# Tuning a nanobody against an acyl carrier protein

The target is an acyl carrier protein from Micromonosporaceae, possibly one domain of a larger chain. Its site spans helices and loops that mix acidic and hydrophobic side chains. The binder is a 124-residue nanobody. All structures and outcomes here are computed, with no experiment behind them.

Target: MDEIEQMVRQVCAEALGRDDVGPTDDLVDAGLDSSLTIEVITRLQMQYGVDVLDEFFVEPTVAHLARAIQERSLPSTEG

Starting nanobody: QVQLQESGGGLVQAGGSLRLSCAASGRISDSYYIGWFRQAPGKEREFVATVNWARGRVVYADFVKGRFTLSRDNAKNMVYLQMNSLKPEDTAVYYCGAADFLRYGGGYKLYDYWGQGTQVTVSS

The predicted pose of the binder on its target:
């Protein structure tokens, strides 16, 4: 599990108040409502600079969001 | 609150093209996603493509591989799916679905407004 996937899992787990979120679990079924989802997407955008709300509406899973962040992240220039 | 009506399905030979239309009626807010899904006999409904109504960015399922293009016409409240290079495996009922990213609850399905579907049949 890469670092982005672990961060996405942690953000989702904190929003849901649970520690049992797997990478392929359906996050809406697990309890993310619209306002918790916006919180998650906003936190990920602040961390990685990428808005992945659209990808949530393709497949609402930790693994899918993490892959979207990896593919769309700008290369880091902070050093 | 939103009602969806698909059209444009039919019979086409492999390698051919079809353009599906989804007419949306009622009030469509900036928070809506409208997308295409399909269901072949004996299979689960599967995602094809979706667009955020206000932002216009389209996301496709991996199997599309550039063969299908989703577009929309804001003035007409229409969403289109241009399907090219059709294969027999694309045979299915195609559904237009809608989700509101401001108004769904946890524990429910994300897309909860659906049209009645339009049949696409691709002959070999």
């Amino acid at each position: 599990m890469d670092e982005i996937e672990q961060m996405v899992r942690q953000v989702c787990a904190e929003a849901l108040g649970r520690d049992d979120v797997g990478p392929t679990d359906d996050l809406v079924d697990a309890g993310l409502d619209s306002s918790l989802t916006i919180e998650v997407i906003t936190r990920l955008q602040m961390q990685y600079g990428v808005d992945v709300l659209d990808e949530f509406f393709v497949e609402p899973t930790v693994a899918h969001l993490a892959r979207a962040i990896q593919e769309r992240s700008l290369p880091s220039t902070e050093g | 609150q939103v009602q969806l009506q698909e059209s444009g399905g039919g019979l086409v030979q492999a390698g051919g093209s079809l353009r599906l239309s989804c007419a949306a009626s009622g009030r469509i807010s900036d928070s809506y996603y409208i997308g295409w899904f399909r269901q072949a006999p004996g299979k689960e409904r599967e995602f094809v493509a979706t667009v955020n109504w206000a932002r216009g960015r389209v996301v496709y399922a991996d199997f599309v591989k550039g063969r299908f293009t989703l577009s929309r016409d804001n003035a007409k409240n229409m969403v289109y799916l241009q399907m090219n290079s059709l294969k027999p495996e694309d045979t299915a009922v195609y559904y237009c679905g809608a989700a509101d990213f401001l108004r769904y609850g946890g524990g429910y399905k994300l897309y909860d407004y659906w049209g009645q579907g339009t049949q696409v049949t691709v002959s070999s």

Numbering is sequential along each chain, with no antibody scheme. Mutations are always in the binder.

## The acidic patch and the CDR3 loop

Are isoleucine in place of Arg55 and leucine in place of Tyr111 predicted to improve, impair or maintain binding? Arg55 forms salt bridges with the target's Asp51 and Asp54, while Tyr111 rests on its Phe57 and hydrogen-bonds to that residue's backbone.

They likely impair it. No reliable pose emerges. Neither new side chain can make those polar bonds, and either loss could be responsible.

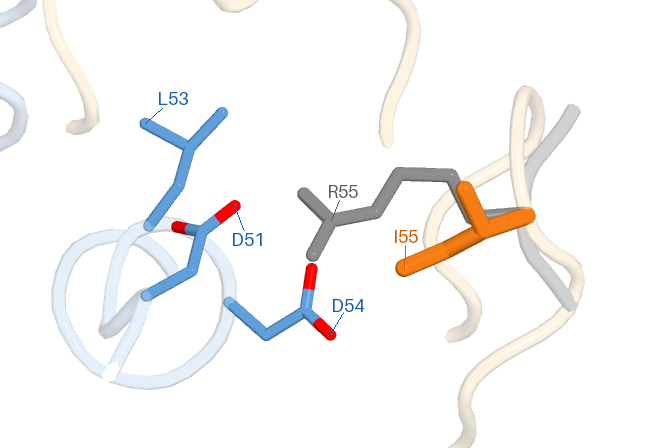
Isoleucine replacing Arg55, overlaid on the earlier pose near target Asp51, Leu53 and Asp54, with the old side chain gray, the new orange and the target blue. In every panel, a dashed line is a polar contact in that particular model; a bond that most other predictions lack is treated as absent in the text.

How should methionine in place of Gly105 and asparagine in place of Gly107 rank against the best design so far? Gly105 grazes the target's Val28, Leu32 and Asp33, and Gly107 bonds backbone to backbone with Val28.

About level, in prediction. Neither new residue keeps a steady contact, but binder Leu110 gains packing on target Pro60, perhaps compensating.

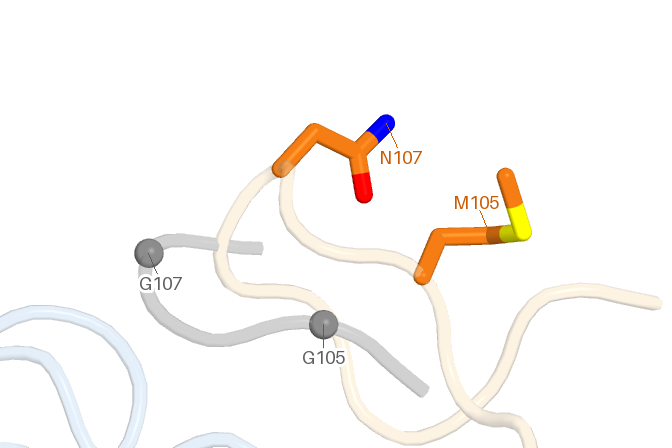
Met105 and Asn107, with the old binder overlaid on the new pose.

Are threonine in place of Arg57 and serine in place of Tyr108 an upgrade? Arg57 lies against the target's Asp54 and pairs with Asp54 and Glu55, close to its like-charged Arg72. Tyr108 brushes target Val28.

Yes, a predicted upgrade, and both mutations carry forward. Thr57 hydrogen-bonds to Asp54, Ser108 lightly touches target Val28 and Asp29, and binder Leu110 reaches Pro60. Relief from charge repulsion may help, though neither mutation is tested alone.

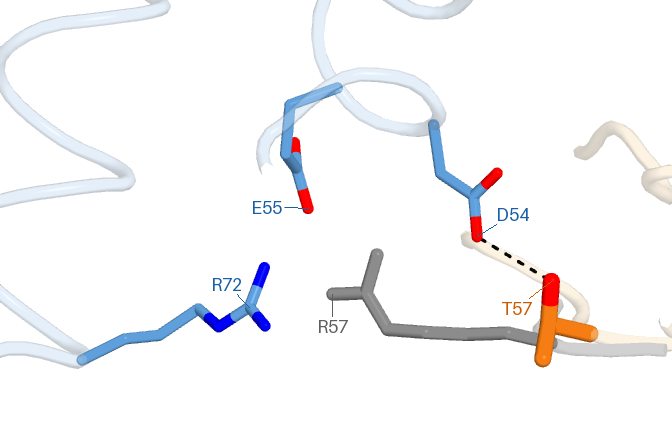
Threonine replacing Arg57, with target Asp54, Glu55 and Arg72.

What do leucine in place of Thr50 and histidine in place of Asn52 do to predicted binding? Thr50 skims the target's Phe57, and Asn52 hydrogen-bonds to its Asp54.

They likely maintain it. Leu50 packs against target Phe57 and Val58, while His52 only grazes Asp54. Added packing may offset the lost bond.

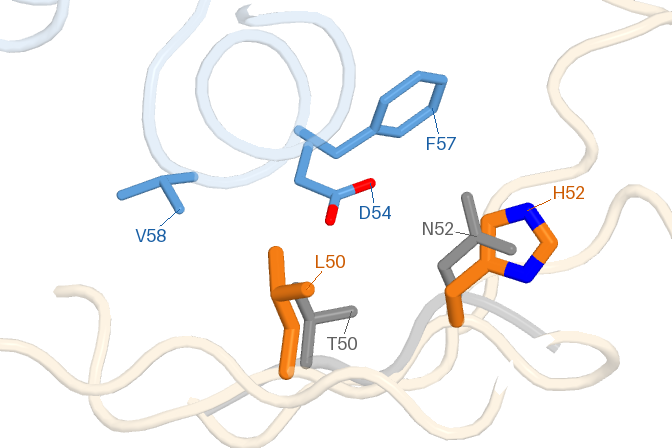
Leu50 and His52, with target Asp54, Phe57 and Val58.

## Around the target's Ser34 and Phe57

Where should tyrosines in place of Arg103 and Gly106 rank? Arg103 brushes the target's Ser34, and Gly106 its Val28, Gly31, Leu32 and Asp33.

Roughly level with the best design so far, as modelled. Tyr103 still grazes Ser34, Tyr106 finds no lasting contact, and binder Gly107 loses its bond to Val28. These positions seem peripheral.

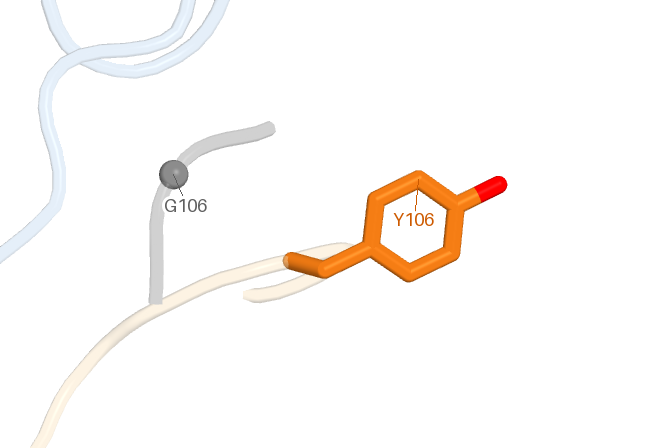
Tyrosine replacing Gly106, with the old binder overlaid on the new pose.

Are isoleucine in place of Phe101 and aspartate in place of Gly107 an upgrade? Phe101 sits against the target's Ile38, Leu53 and Phe57, and Gly107 bonds to its Val28 backbone.

No, a predicted downgrade. Ile101 loses Ile38, and Asp107 has no steady partner. Binder Tyr104 gains packing on target Thr37 and Phe56 but loses its backbone bond to Ser34. Isoleucine's shape may fit poorly, or aspartate may be unwelcome on this acidic surface.

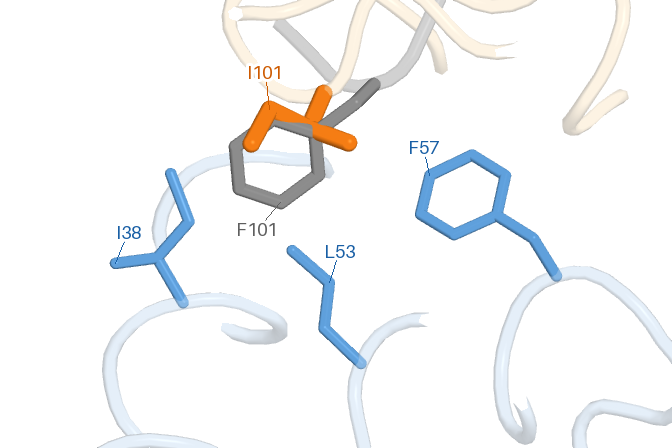
Isoleucine replacing Phe101, with target Ile38, Leu53 and Phe57.

Do methionine in place of Tyr33 and valine in place of Gly106 help, hurt or preserve predicted binding? Tyr33 hydrogen-bonds to the target's Asp54 and packs on Asp54 and Phe57. Gly106 makes only glancing contacts.

They likely hurt it, leaving no dependable pose. Since position 106 has tolerated a bulky tyrosine, losing Tyr33's ring and hydroxyl is the likelier cause.

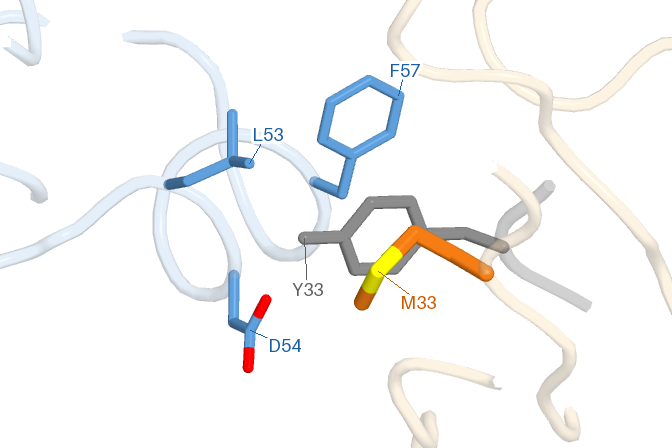
Methionine replacing Tyr33, with target Leu53, Asp54 and Phe57.

How should aspartate in place of Val59 and tryptophan in place of Tyr104 rank? Val59 touches the target's Asp54 and Val58. Tyr104 covers its Val28, Asp33 and Ser34, hydrogen-bonding to Thr37 and the Ser34 backbone.

About level, in prediction. Trp104 loses those bonds but extends its packing to target Thr37, Phe56 and Phe57. Asp59 keeps Val58 but nears the like charges of Asp54 and Glu55, while binder Arg55 regains a salt bridge to Asp54. Gains and losses may cancel.

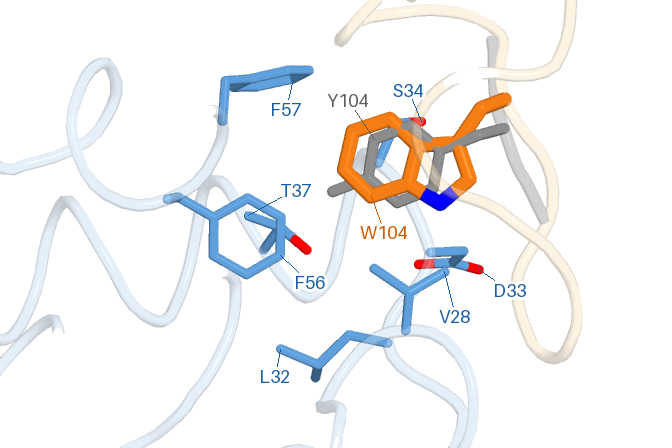
Tryptophan replacing Tyr104, with target residues including Ser34, Thr37, Phe56 and Phe57.

Are lysine in place of Tyr104 and asparagine in place of Gly106 an upgrade? Tyr104 bonds to the target's Ser34 and Thr37, and Gly106 skims the neighboring loop.

No, more of a predicted sidegrade. Neither new residue holds a contact, and binder Leu102 and Gly107 lose their bonds. However, binder Phe101 and Arg103 now bond to Ser34 through their backbones, and Arg103 also bonds to target Leu32. CDR3 apparently can rearrange to compensate.

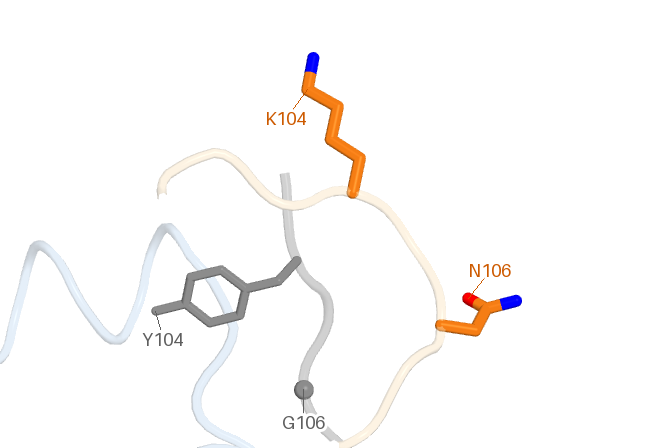
Lys104 and Asn106, with the old binder overlaid on the new pose.

What happens to predicted binding with alanine in place of Tyr33 and leucine in place of Gly106? Tyr33 spans the target's Asp54 and Phe57, while Gly106 hardly touches the target.

It is likely much impaired, with no convincing pose. Alanine keeps even less of tyrosine's bulk than methionine, which may explain the larger drop, though Leu106 could contribute.

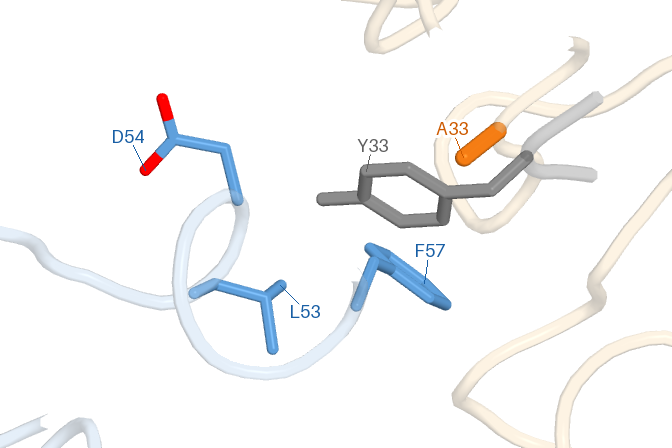
Alanine replacing Tyr33, with target Leu53, Asp54 and Phe57.

Where should leucines in place of Phe101 and Tyr104 rank? Phe101 contacts the target's Ile38, Leu53 and Phe57, and Tyr104 its Val28, Asp33, Ser34 and Thr37.

Far above the best design so far, in prediction, and both carry forward. Leu101 keeps all of phenylalanine's partners and adds Thr37, while Leu104 packs on Asp33, Ser34 and Thr37. The backbones of binder residues 101, 103 and 104 bond to Ser34, and Ser108 bonds to the target's Asp29 backbone. Together, the smaller side chains may let the loop settle closer.

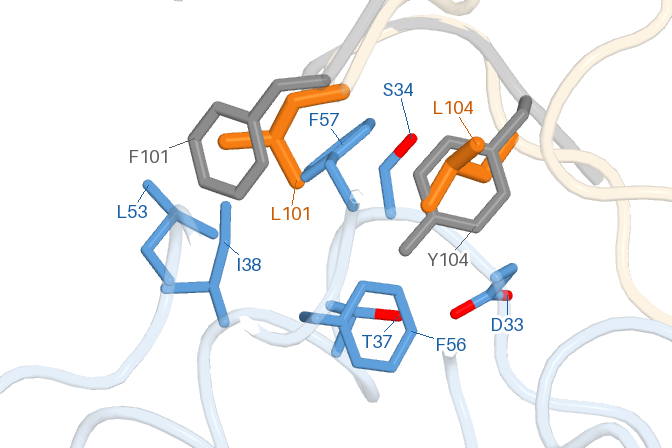
Leu101 and Leu104, with target residues including Ser34, Thr37, Ile38, Leu53 and Phe57.

## The hydrophobic patch and its rim

Are lysine in place of Arg55 and histidine in place of Tyr111 an upgrade? Arg55 now only brushes the target's Asp51, while Tyr111 still packs on and bonds to its Phe57.

No, a large predicted downgrade, without a reliable pose. Lysine preserves the charge at a marginal contact, so suspicion falls on histidine, which is shorter and more polar than tyrosine.

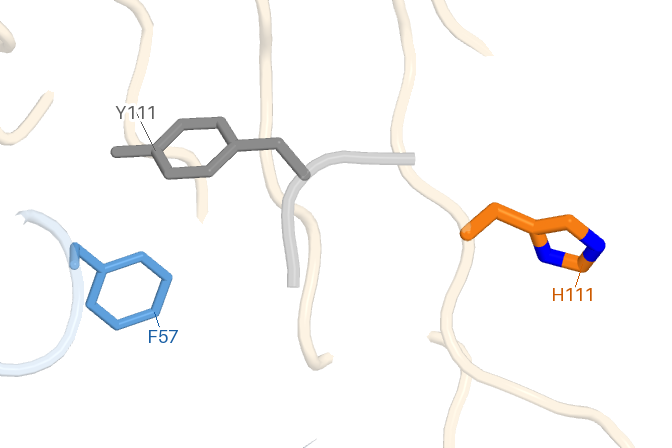
Histidine replacing Tyr111, overlaid on the earlier pose beside target Phe57.

Do valine in place of Ala99 and asparagine in place of Gly107 improve, impair or maintain predicted binding? Ala99 sits against the target's Phe57, and Gly107 bonds to its Val28.

They likely impair it severely, and no pose is trustworthy. Asn107 is tolerated in an earlier mutant, so valine crowding Phe57 is plausible, although the surrounding loop now differs.

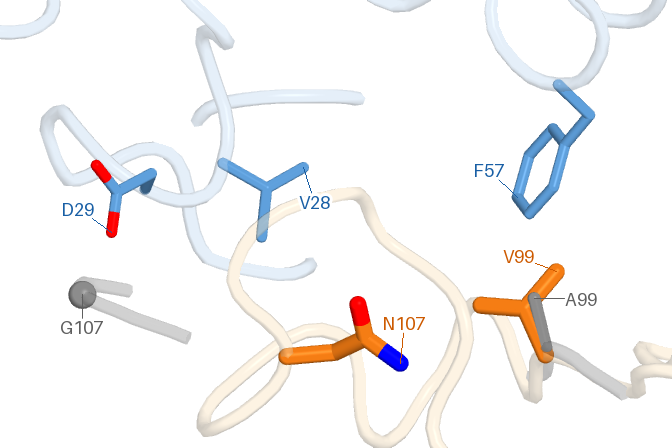
Val99 and Asn107, overlaid on the earlier pose with target Val28, Asp29 and Phe57.

How should glutamine in place of Leu104 and arginine in place of Tyr111 rank? Leu104 lies along the target's Asp33, Ser34 and Thr37, and Tyr111 holds its Phe57.

Far below the best design so far, as modelled, with no dependable pose. Position 104 has tolerated polar lysine, whereas every mutant lacking Tyr111 fares worse, which points toward the lost tyrosine.

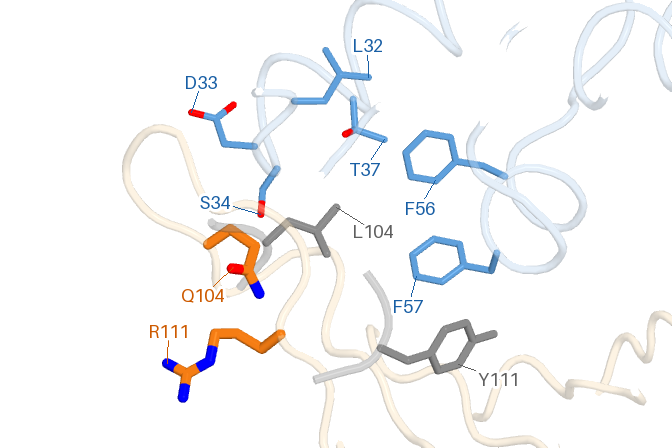
Gln104 and Arg111, overlaid on the earlier pose with target residues including Ser34, Thr37 and Phe57.

Are threonine in place of Ser29 and asparagine in place of Gly105 an upgrade? Ser29 has no steady target contact, and Gly105 grazes the target's Val28 and Leu32.

Yes, a predicted upgrade, and both carry forward. Both positions contact the target much as before, and binder Leu104 loses one of its bonds to Ser34. The contacts do not explain the gain.

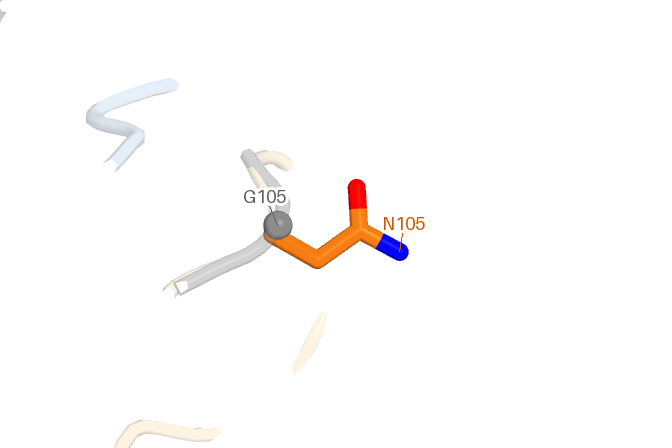
Asparagine replacing Gly105.

How does predicted binding respond to arginine in place of Tyr33 and lysine in place of Leu101? Tyr33 meets the target's Asp54 and Phe57. Leu101 nestles among its Thr37, Ile38, Leu53 and Phe57 and bonds to Ser34.

It likely suffers badly, and no credible pose remains. Although the target is acidic, both new charges would sit against hydrophobic surface, probably at a cost.

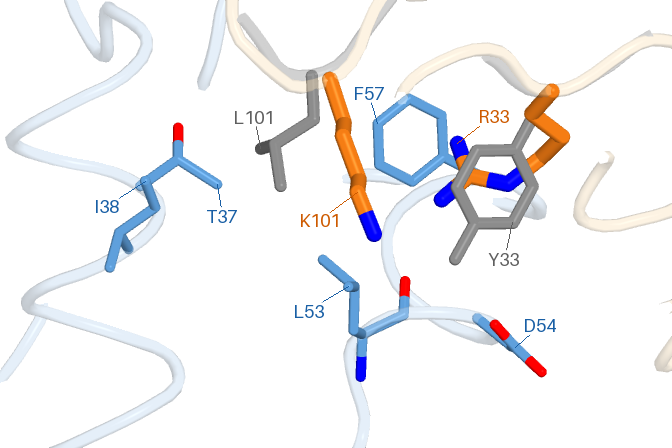
Lys101 and Arg33, overlaid on the earlier pose with target Thr37, Ile38, Leu53, Asp54 and Phe57.

## What the target wants

The best design overall carries Thr29, Thr57, Leu101, Leu104, Asn105 and Ser108. It is predicted to bind far better than the start, with a confidently modelled interface.

Final nanobody: QVQLQESGGGLVQAGGSLRLSCAASGRITDSYYIGWFRQAPGKEREFVATVNWARGTVVYADFVKGRFTLSRDNAKNMVYLQMNSLKPEDTAVYYCGAADLLRLNGGSKLYDYWGQGTQVTVSS

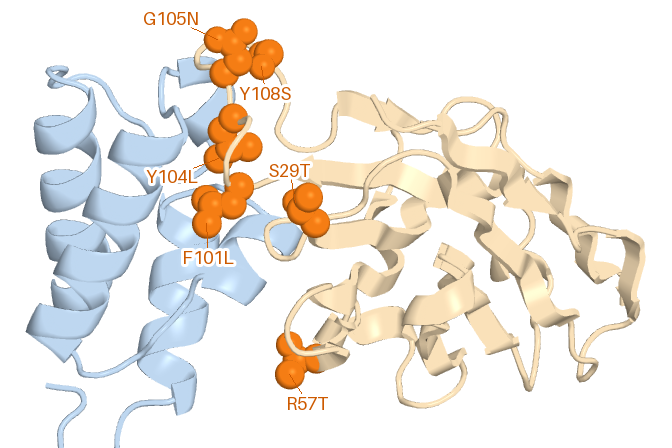
The final complex, target pale blue and binder pale orange, with side chains that differ from the start as orange spheres.

The predictions favor surrounding the target's Phe57 with binder tyrosines at 33 and 111, a small alanine at 99, and leucines at 101 and 110. Leucines at 101 and 104 do best as a pair, accompanying CDR3 backbone bonds to target Ser34. Neutral hydrogen bonds from binder Tyr33, Asn52 and Thr57 suit target Asp54. The final salt bridges lie elsewhere, joining binder Asp62 to target Arg67 and binder Lys109 to target Asp26.

The predictions discourage replacing either tyrosine, enlarging Ala99, or placing charge against the hydrophobic patch. Because mutations come in pairs, each of these single-position lessons remains an inference.